Side-chain edits at the interface between a nanobody and archaeal SepF

The starting design was a nanobody of 117 residues, modelled against the archaeal cell division protein SepF, or possibly one domain of it. It sat with its CDR1 and CDR3 loops across a largely hydrophobic surface formed by the target's helices and strands. All structures and binding effects described here are model predictions, and experiments might show something different.

Target sequence: MEKQQEKTIYLKAYPIRSYDDVKRIKDDVSSGNIVIIRFTPLVKKSLDELSKSVDELYKFVMALGGDIARLGEDRIVITPPGIKIYRESGLKY

Starting design: QVQLQESGGGLVQAGGSLRLSCKASGIGFAFVDMTWYRQAPGKERELVALIDGRGNTKTVDSVKGRFTISRDNVQNTVYLEMNNLKPEDTAVYYCNANFLLTDKDYWGQGTQVTVSS

This is the structural model for those sequences.
């Protein structure tokens, strides 16, 4: 079986500041990277944009086969296929 | 603004069935836990059933096997299917949405369910 060239998986962390940032997040996750977004700036700007952004990311990652979860107070982690976010029994997201 | 609107309540005989609906507007369904509560006269509001954004559910023992919570993320709606209703199920049923990213709760106005013996 031929081995593929080793690919570096990046963990990329940056804020989401507007709905327009969703495209970058999708591109990064589609490229096989883990993305951690801080959503505080978008909370302060617009609840509507935050809701729309996370709803779109959720649908995207479920269709892609990745995973998505809240990480701490102010971050969301989004993973590509093959990387699952471990959840203990009885824990939320 | 965020609005939750319950519907589907009414008067039903014991052993009967009702389906409650709660439609959320002004907030997307990602990272929203949806919960049905009920409050009978003179009693504290109590949790009945919860469904998270992934479809995992939890129901209280007193209604387990009789009530089923479900959600439609396309229609931004949560449902409570209530079967084999009993007089003790009589209450105002409230829909709650918790947006986990802000930990903010939103409540509907409630819908009356009355189960006659």
């Amino acid at each position: 079986m031929e081995k593929q060239q080793e690919k570096t998986i990046y963990l990329k962390a940056y804020p989401i500041r507007s709905y327009d940032d969703v495209k970058r997040i999708k591109d990064d996750v589609s490229s096989g990277n883990i993305v951690i977004i801080r959503f505080t700036p978008l909370v302060k700007k617009s609840l509507d944009e935050l809701s729309k952004s996370v709803d779109e990311l959720y649908k995207f990652v479920m269709a892609l086969g990745g995973d998505i979860a809240r990480l701490g107070e102010d971050r969301i982690v989004i993973t590509p296929p093959g990387i699952k976010i471990y959840r203990e029994s009885g824990l939320k997201y | 603004q965020v609005q939750l609107q319950e519907s589907g309540g009414g008067l039903v005989q014991a052993g009967g069935s009702l389906r409650l609906s709660c439609k959320a507007s002004g907030i997307g369904f990602a990272f929203v836990d949806m919960t049905w509560y009920r409050q009978a006269p003179g009693k504290e509001r109590e949790l009945v059933a919860l469904i998270d954004g992934r479809g995992n559910t939890k129901t209280v023992d007193s209604v387990k096997g009789r009530f089923t919570i479900s959600r439609d993320n396309v229609q931004n709606t949560v449902y409570l299917e209530m079967n084999n209703l009993k007089p003790e199920d009589t209450a105002v049923y409230y829909c709650n949405a918790n947006f986990l990213l802000t930990d903010k709760d939103y409540w509907g106005q409630g819908t009356q369910v009355t189960v006659s013996s």

Residues are numbered sequentially along each chain, without an antibody numbering scheme. In the binder's CDR1, Ala30 lay against target Tyr58, and Phe31 against target Ile68, Ala69, Arg70, Ile76 and Tyr93. In CDR3, Phe99, Leu101 and Thr102 covered a patch that included target Phe39, Val43, Leu50 and Val54, while Leu100 made a backbone hydrogen bond to target Arg70. Binder Asp33 formed a salt bridge with target Lys92, and binder Arg54 lay near the like charge of target Arg87. Each candidate was compared with its parent, the best design up to that point.

The first candidate combined Phe29Gln with Asp52Arg, and predicted binding was greatly improved. Phe29 had only grazed target Asp55, whereas Gln29 made a backbone hydrogen bond to it. Asp52 had lacked a stable contact, but the longer arginine reached target Lys92. Binder Gly28 also gained a backbone hydrogen bond to target Ser51, and binder Arg54 settled against target Tyr93. Both loops seemed better seated, although neither edit could be credited alone. Both were carried forward.

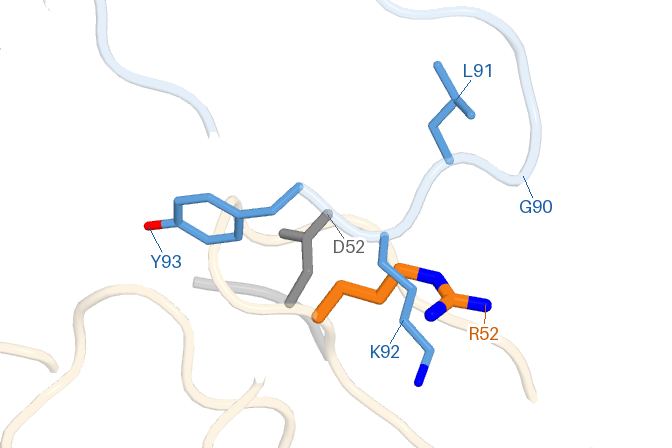
Asp52Arg is shown with the old side chain in gray, the new one in orange, and target Gly90, Leu91, Lys92 and Tyr93 in blue. Only one of the repeated predictions is pictured each time, with dashes for its possible hydrogen bonds; the text counts only contacts that most of the models share.

Pairing Phe31Gly with Asp33Tyr greatly reduced predicted binding. In the parent, Phe31 had spanned target Val54, the strand residues and Tyr93, while Asp33 no longer held a stable contact. The candidate could not be placed reliably. Loss of the aromatic ring was a plausible cause, but the added tyrosine may have contributed.

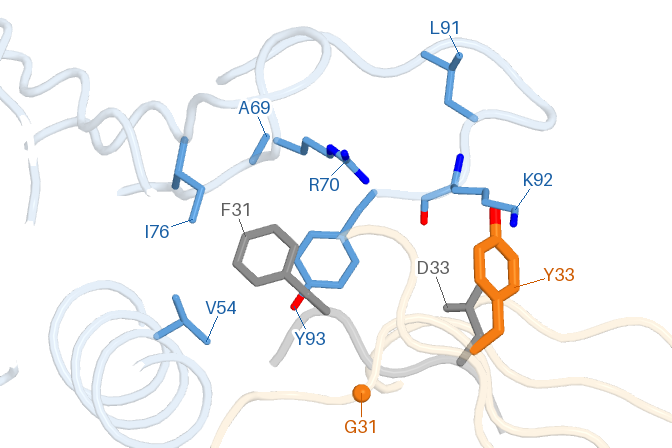
Phe31Gly and Asp33Tyr are laid onto the parent's pose near target Val54, Arg70, Ile76, Lys92 and Tyr93.

With Ala30Val and Tyr106Leu, predicted binding was sharply reduced, and no dependable pose emerged. Ala30 had fitted against target Val54 and Tyr58 and made a backbone hydrogen bond to Asp55, whereas Tyr106 had only brushed target Leu47. A branched valine may have crowded the helix, though its effect was not isolated.

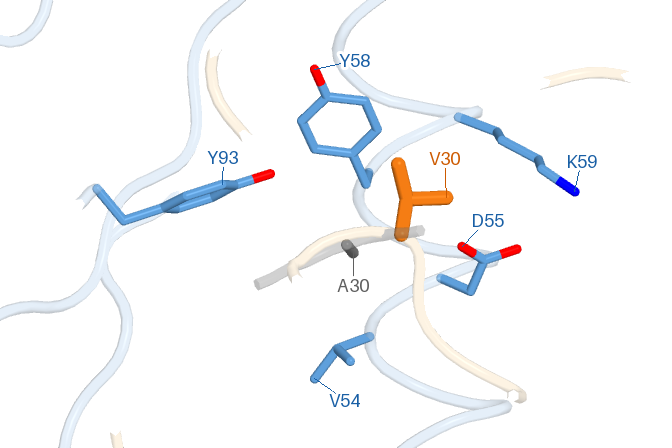
Ala30Val is laid onto the parent's pose beside target Val54, Asp55 and Tyr58.

The reversion Gln29Phe, made alone, greatly reduced predicted binding. Either residue made the backbone hydrogen bond to target Asp55, so the contacts did not explain the difference. Glutamine was preferred in this parent and stayed.

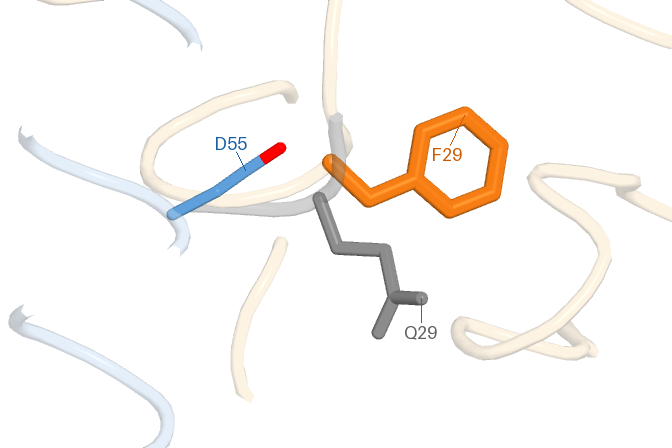
Gln29Phe is shown beside target Asp55.

The next candidate carried Met34Arg, which improved predicted binding. Neither methionine nor arginine touched the target consistently. An indirect effect on the shape of CDR1 was conceivable, but the contacts gave no evidence for it. Arg34 joined Gln29 and Arg52 in the parent.

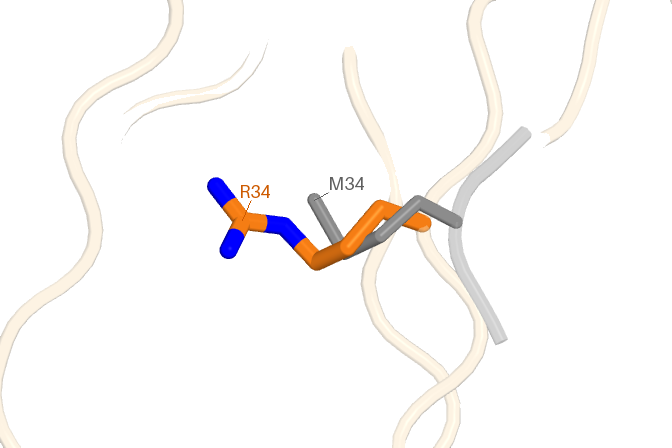
Met34Arg is shown with no target residue close enough to be drawn.

When Gly28His was combined with Thr102Phe, predicted binding was strongly reduced. Gly28 had made a backbone hydrogen bond to target Ser51, and Thr102 had rested on target Val43. Each edit put a ring where a small residue had met a helix, so either might have caused crowding. Without a reliable pose, this remained conjecture.

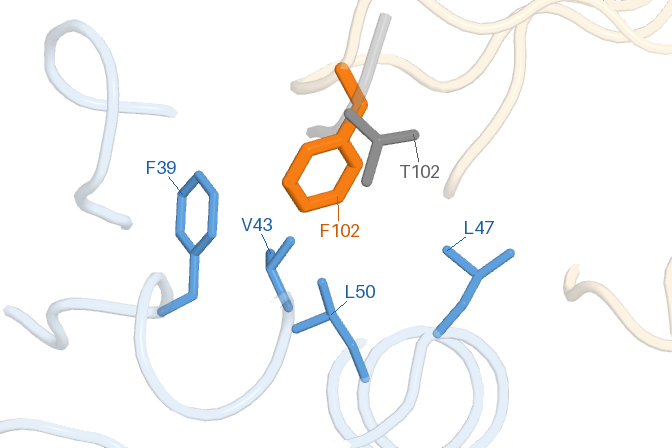
Thr102Phe is laid onto the parent's pose among target Phe39, Val43, Leu47 and Leu50.

Ile27His together with Thr102Val left predicted binding much reduced. His27 lay more fully against target Ser51 than isoleucine had, and Val102 reached target Leu47 as well as Val43. Binder Leu101 even gained a backbone hydrogen bond to target Arg70. These contacts did not account for the loss, and they showed that touching more of the target need not make a better design.

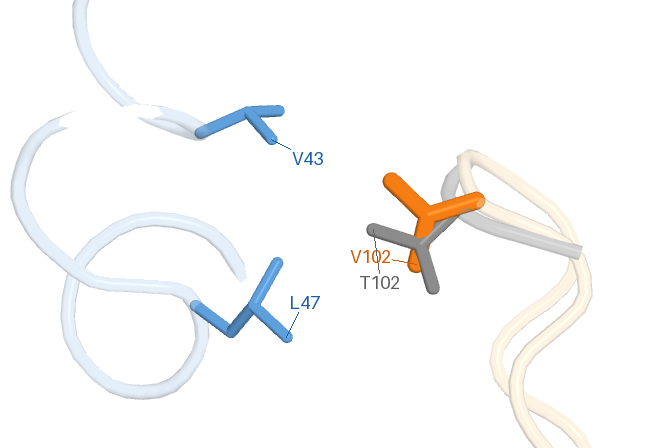
Thr102Val is shown with target Val43 and Leu47.

For the candidate bearing Arg54Val and Leu101Ala, predicted binding was greatly reduced and the pose became uncertain. Despite its closeness to target Arg87, binder Arg54 had formed a salt bridge with target Asp67 and a hydrogen bond to the backbone of target Ile68. Leu101 had nestled among target Phe39, Leu50, Val54, Arg70 and Ile76. A valine side chain cannot supply those polar bonds, and alanine fills far less space than leucine, so either loss could have been responsible.

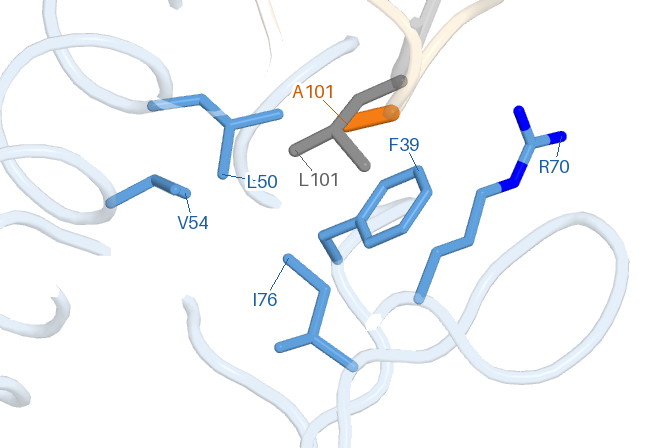
Leu101Ala is shown among target Phe39, Leu50, Val54, Arg70 and Ile76.

The single edit Phe31Thr severely reduced predicted binding and left no trustworthy pose. The phenyl ring had bridged target Val54 on the helix, Ile68, Ala69, Arg70 and Ile76 on the strands, and Tyr93. Threonine was probably too small and polar to do the same. Together with the earlier glycine candidate, this suggested a need for a large hydrophobic side chain here.

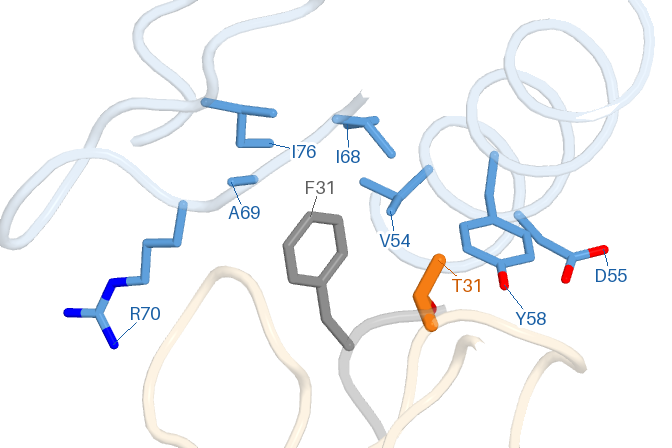
Phe31Thr is shown near target Val54, Ile68, Ala69, Arg70 and Ile76.

Gln29Phe was then made in the parent containing Arg34, and predicted binding was improved. The backbone hydrogen bond to target Asp55 persisted, and the ring now lay against target Asp55, Tyr58 and Lys59, although binder Phe99 lost contact with target Val54. This packing along the helix had been absent when the same edit was tried with Met34, which may explain the opposite outcomes. The worth of a side chain thus depended on the rest of its loop. Phe29 was carried forward.

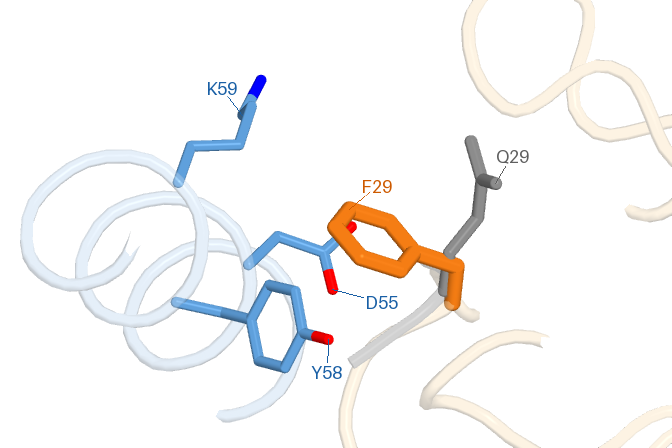
Gln29Phe is shown with target Asp55, Tyr58 and Lys59.

After Leu100His, predicted binding was essentially unchanged. The side chain exchanged contact with target Tyr93 for contact with Lys92, while the backbone hydrogen bond to target Arg70 survived. That bond may have mattered more than the identity of the side chain. The parent kept leucine.

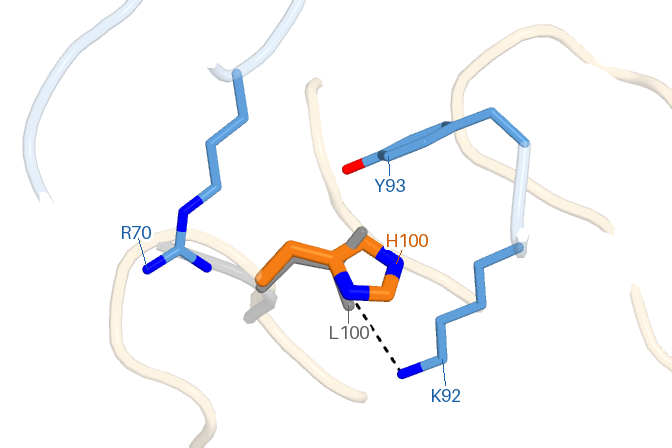
Leu100His is shown beside target Arg70, Lys92 and Tyr93.

Tyr106Phe made no appreciable difference to predicted binding. Both rings merely skimmed target Leu47, which suggested that the hydroxyl was dispensable. Binder Phe99 regained its contact with target Val54 without evident benefit, and the edit was not retained.

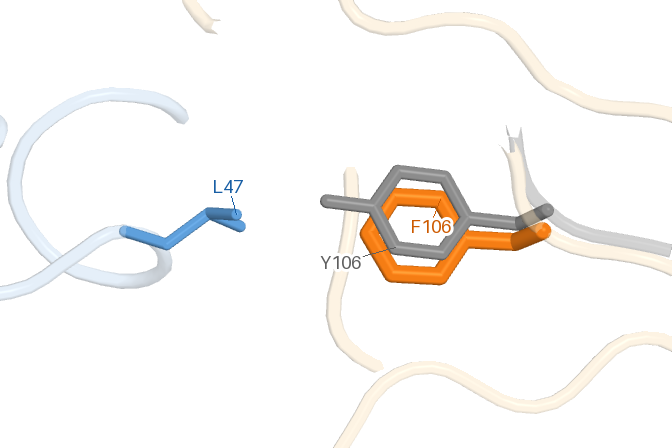
Tyr106Phe is shown next to target Leu47.

With Arg52Gln, predicted binding stayed about the same. Arginine had leaned on target Lys92, whereas glutamine made only glancing contact with target Leu91 and Lys92. A positive charge was therefore apparently unnecessary here, and any earlier benefit may have come from removing the aspartate. Arg52 remained in the parent.

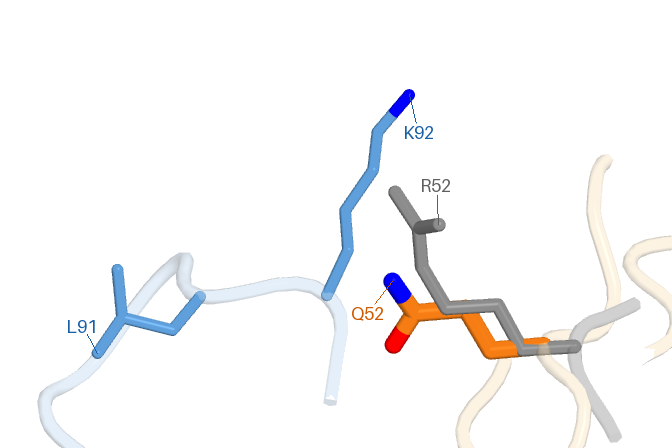
Arg52Gln is shown with target Leu91 and Lys92.

Combining Gly28Tyr with Leu101Val greatly reduced predicted binding. Tyr28 kept the backbone hydrogen bond to target Ser51 and spread over target Ser51, Lys52 and Asp55, but the binder shifted, and its Phe29 lost both the hydrogen bond to target Asp55 and its packing against Asp55 and Tyr58. The shorter Val101 still met target Phe39 and Ile76 but no longer reached Leu50, Val54 or Arg70. The tyrosine may have displaced CDR1, the valine may have underfilled its site, or both.

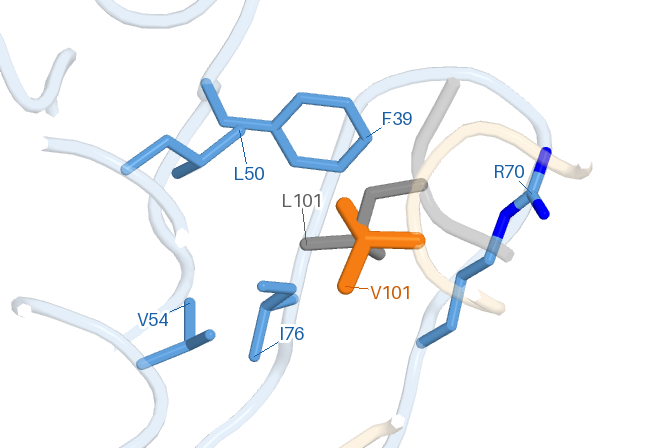
Leu101Val is shown among target Phe39, Leu50, Val54, Arg70 and Ile76.

Gly53His left predicted binding effectively unchanged. Glycine had lightly touched target Tyr58 and Tyr93, and histidine grazed only Tyr58. Elsewhere, binder Phe99 recovered its contact with target Val54, while binder Arg54 lost its contact with target Tyr93. The position appeared to have room for a larger residue, but the parent was kept.

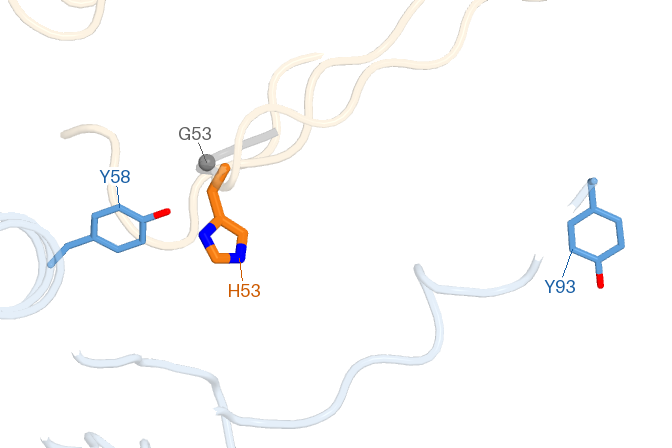
Gly53His is shown near target Tyr58 and Tyr93.

In the candidate with Gly53Ser and Leu101Tyr, predicted binding was heavily reduced. Ser53 made no lasting contact. Tyr101 retained target Phe39, Arg70 and Ile76 and reached Tyr93, but gave up Leu50 and Val54. Binder Thr102 also came away from target Val43, while binder Tyr106 settled onto target Leu47. Since position 53 had tolerated histidine, the bulkier, more polar residue at 101 was the likelier cause, though it was not tested alone. Neither edit was kept.

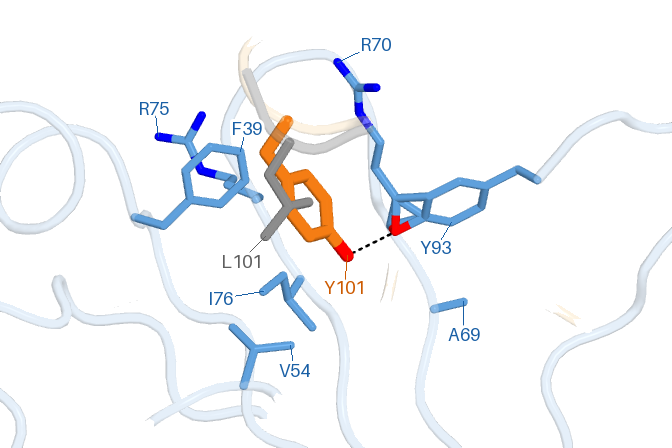
Leu101Tyr is shown near target Phe39, Val54, Arg70, Ile76 and Tyr93.

The best design overall differed from the start only by Met34Arg and Asp52Arg, since position 29 had returned to phenylalanine. Its predicted binding was greatly improved over the start, and its interface was modelled with confidence.

Final design: QVQLQESGGGLVQAGGSLRLSCKASGIGFAFVDRTWYRQAPGKERELVALIRGRGNTKTVDSVKGRFTISRDNVQNTVYLEMNNLKPEDTAVYYCNANFLLTDKDYWGQGTQVTVSS

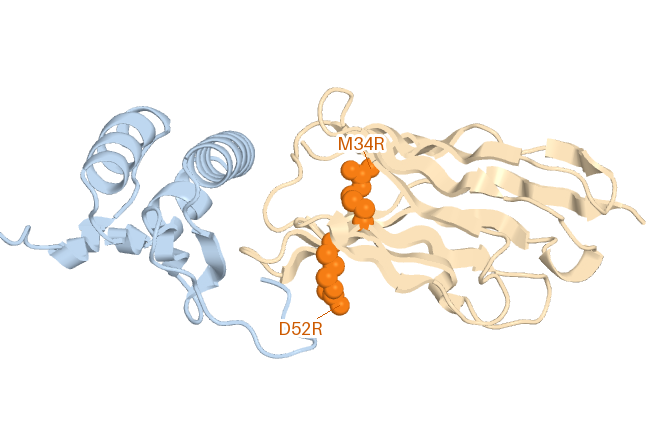
The final complex is shown with the target in pale blue, the binder in pale orange, and the side chains that differ from the start as orange spheres.

Taken together, the predictions favored a binder with two hydrophobic anchors bridging the helices and strands of SepF. One was the large ring of Phe31, supported by a single edit. The other was Leu101, reaching from target Leu50 and Val54 to Ile76, although its replacements were all tested in pairs. Around them, binder Phe99 and Thr102 covered the helical patch, Gly28, Phe29 and Ala30 made backbone hydrogen bonds to target Ser51 or Asp55, and Leu100 made one to target Arg70. Binder Arg54 supplied a positive partner for target Asp67. Arginine was favored at binder position 34 despite making no stable contact, and phenylalanine was preferred to glutamine at 29 only in its presence.

Binder positions 52, 53, 100 and 106 each accepted a substitution with little predicted effect. The predictions disfavored shrinking Phe31 and, with the uncertainty of paired edits, replacing Leu101 with a smaller or bulkier residue, removing Arg54, or adding bulk at positions 28, 30 and 102, where small binder residues lay close against the target's helices.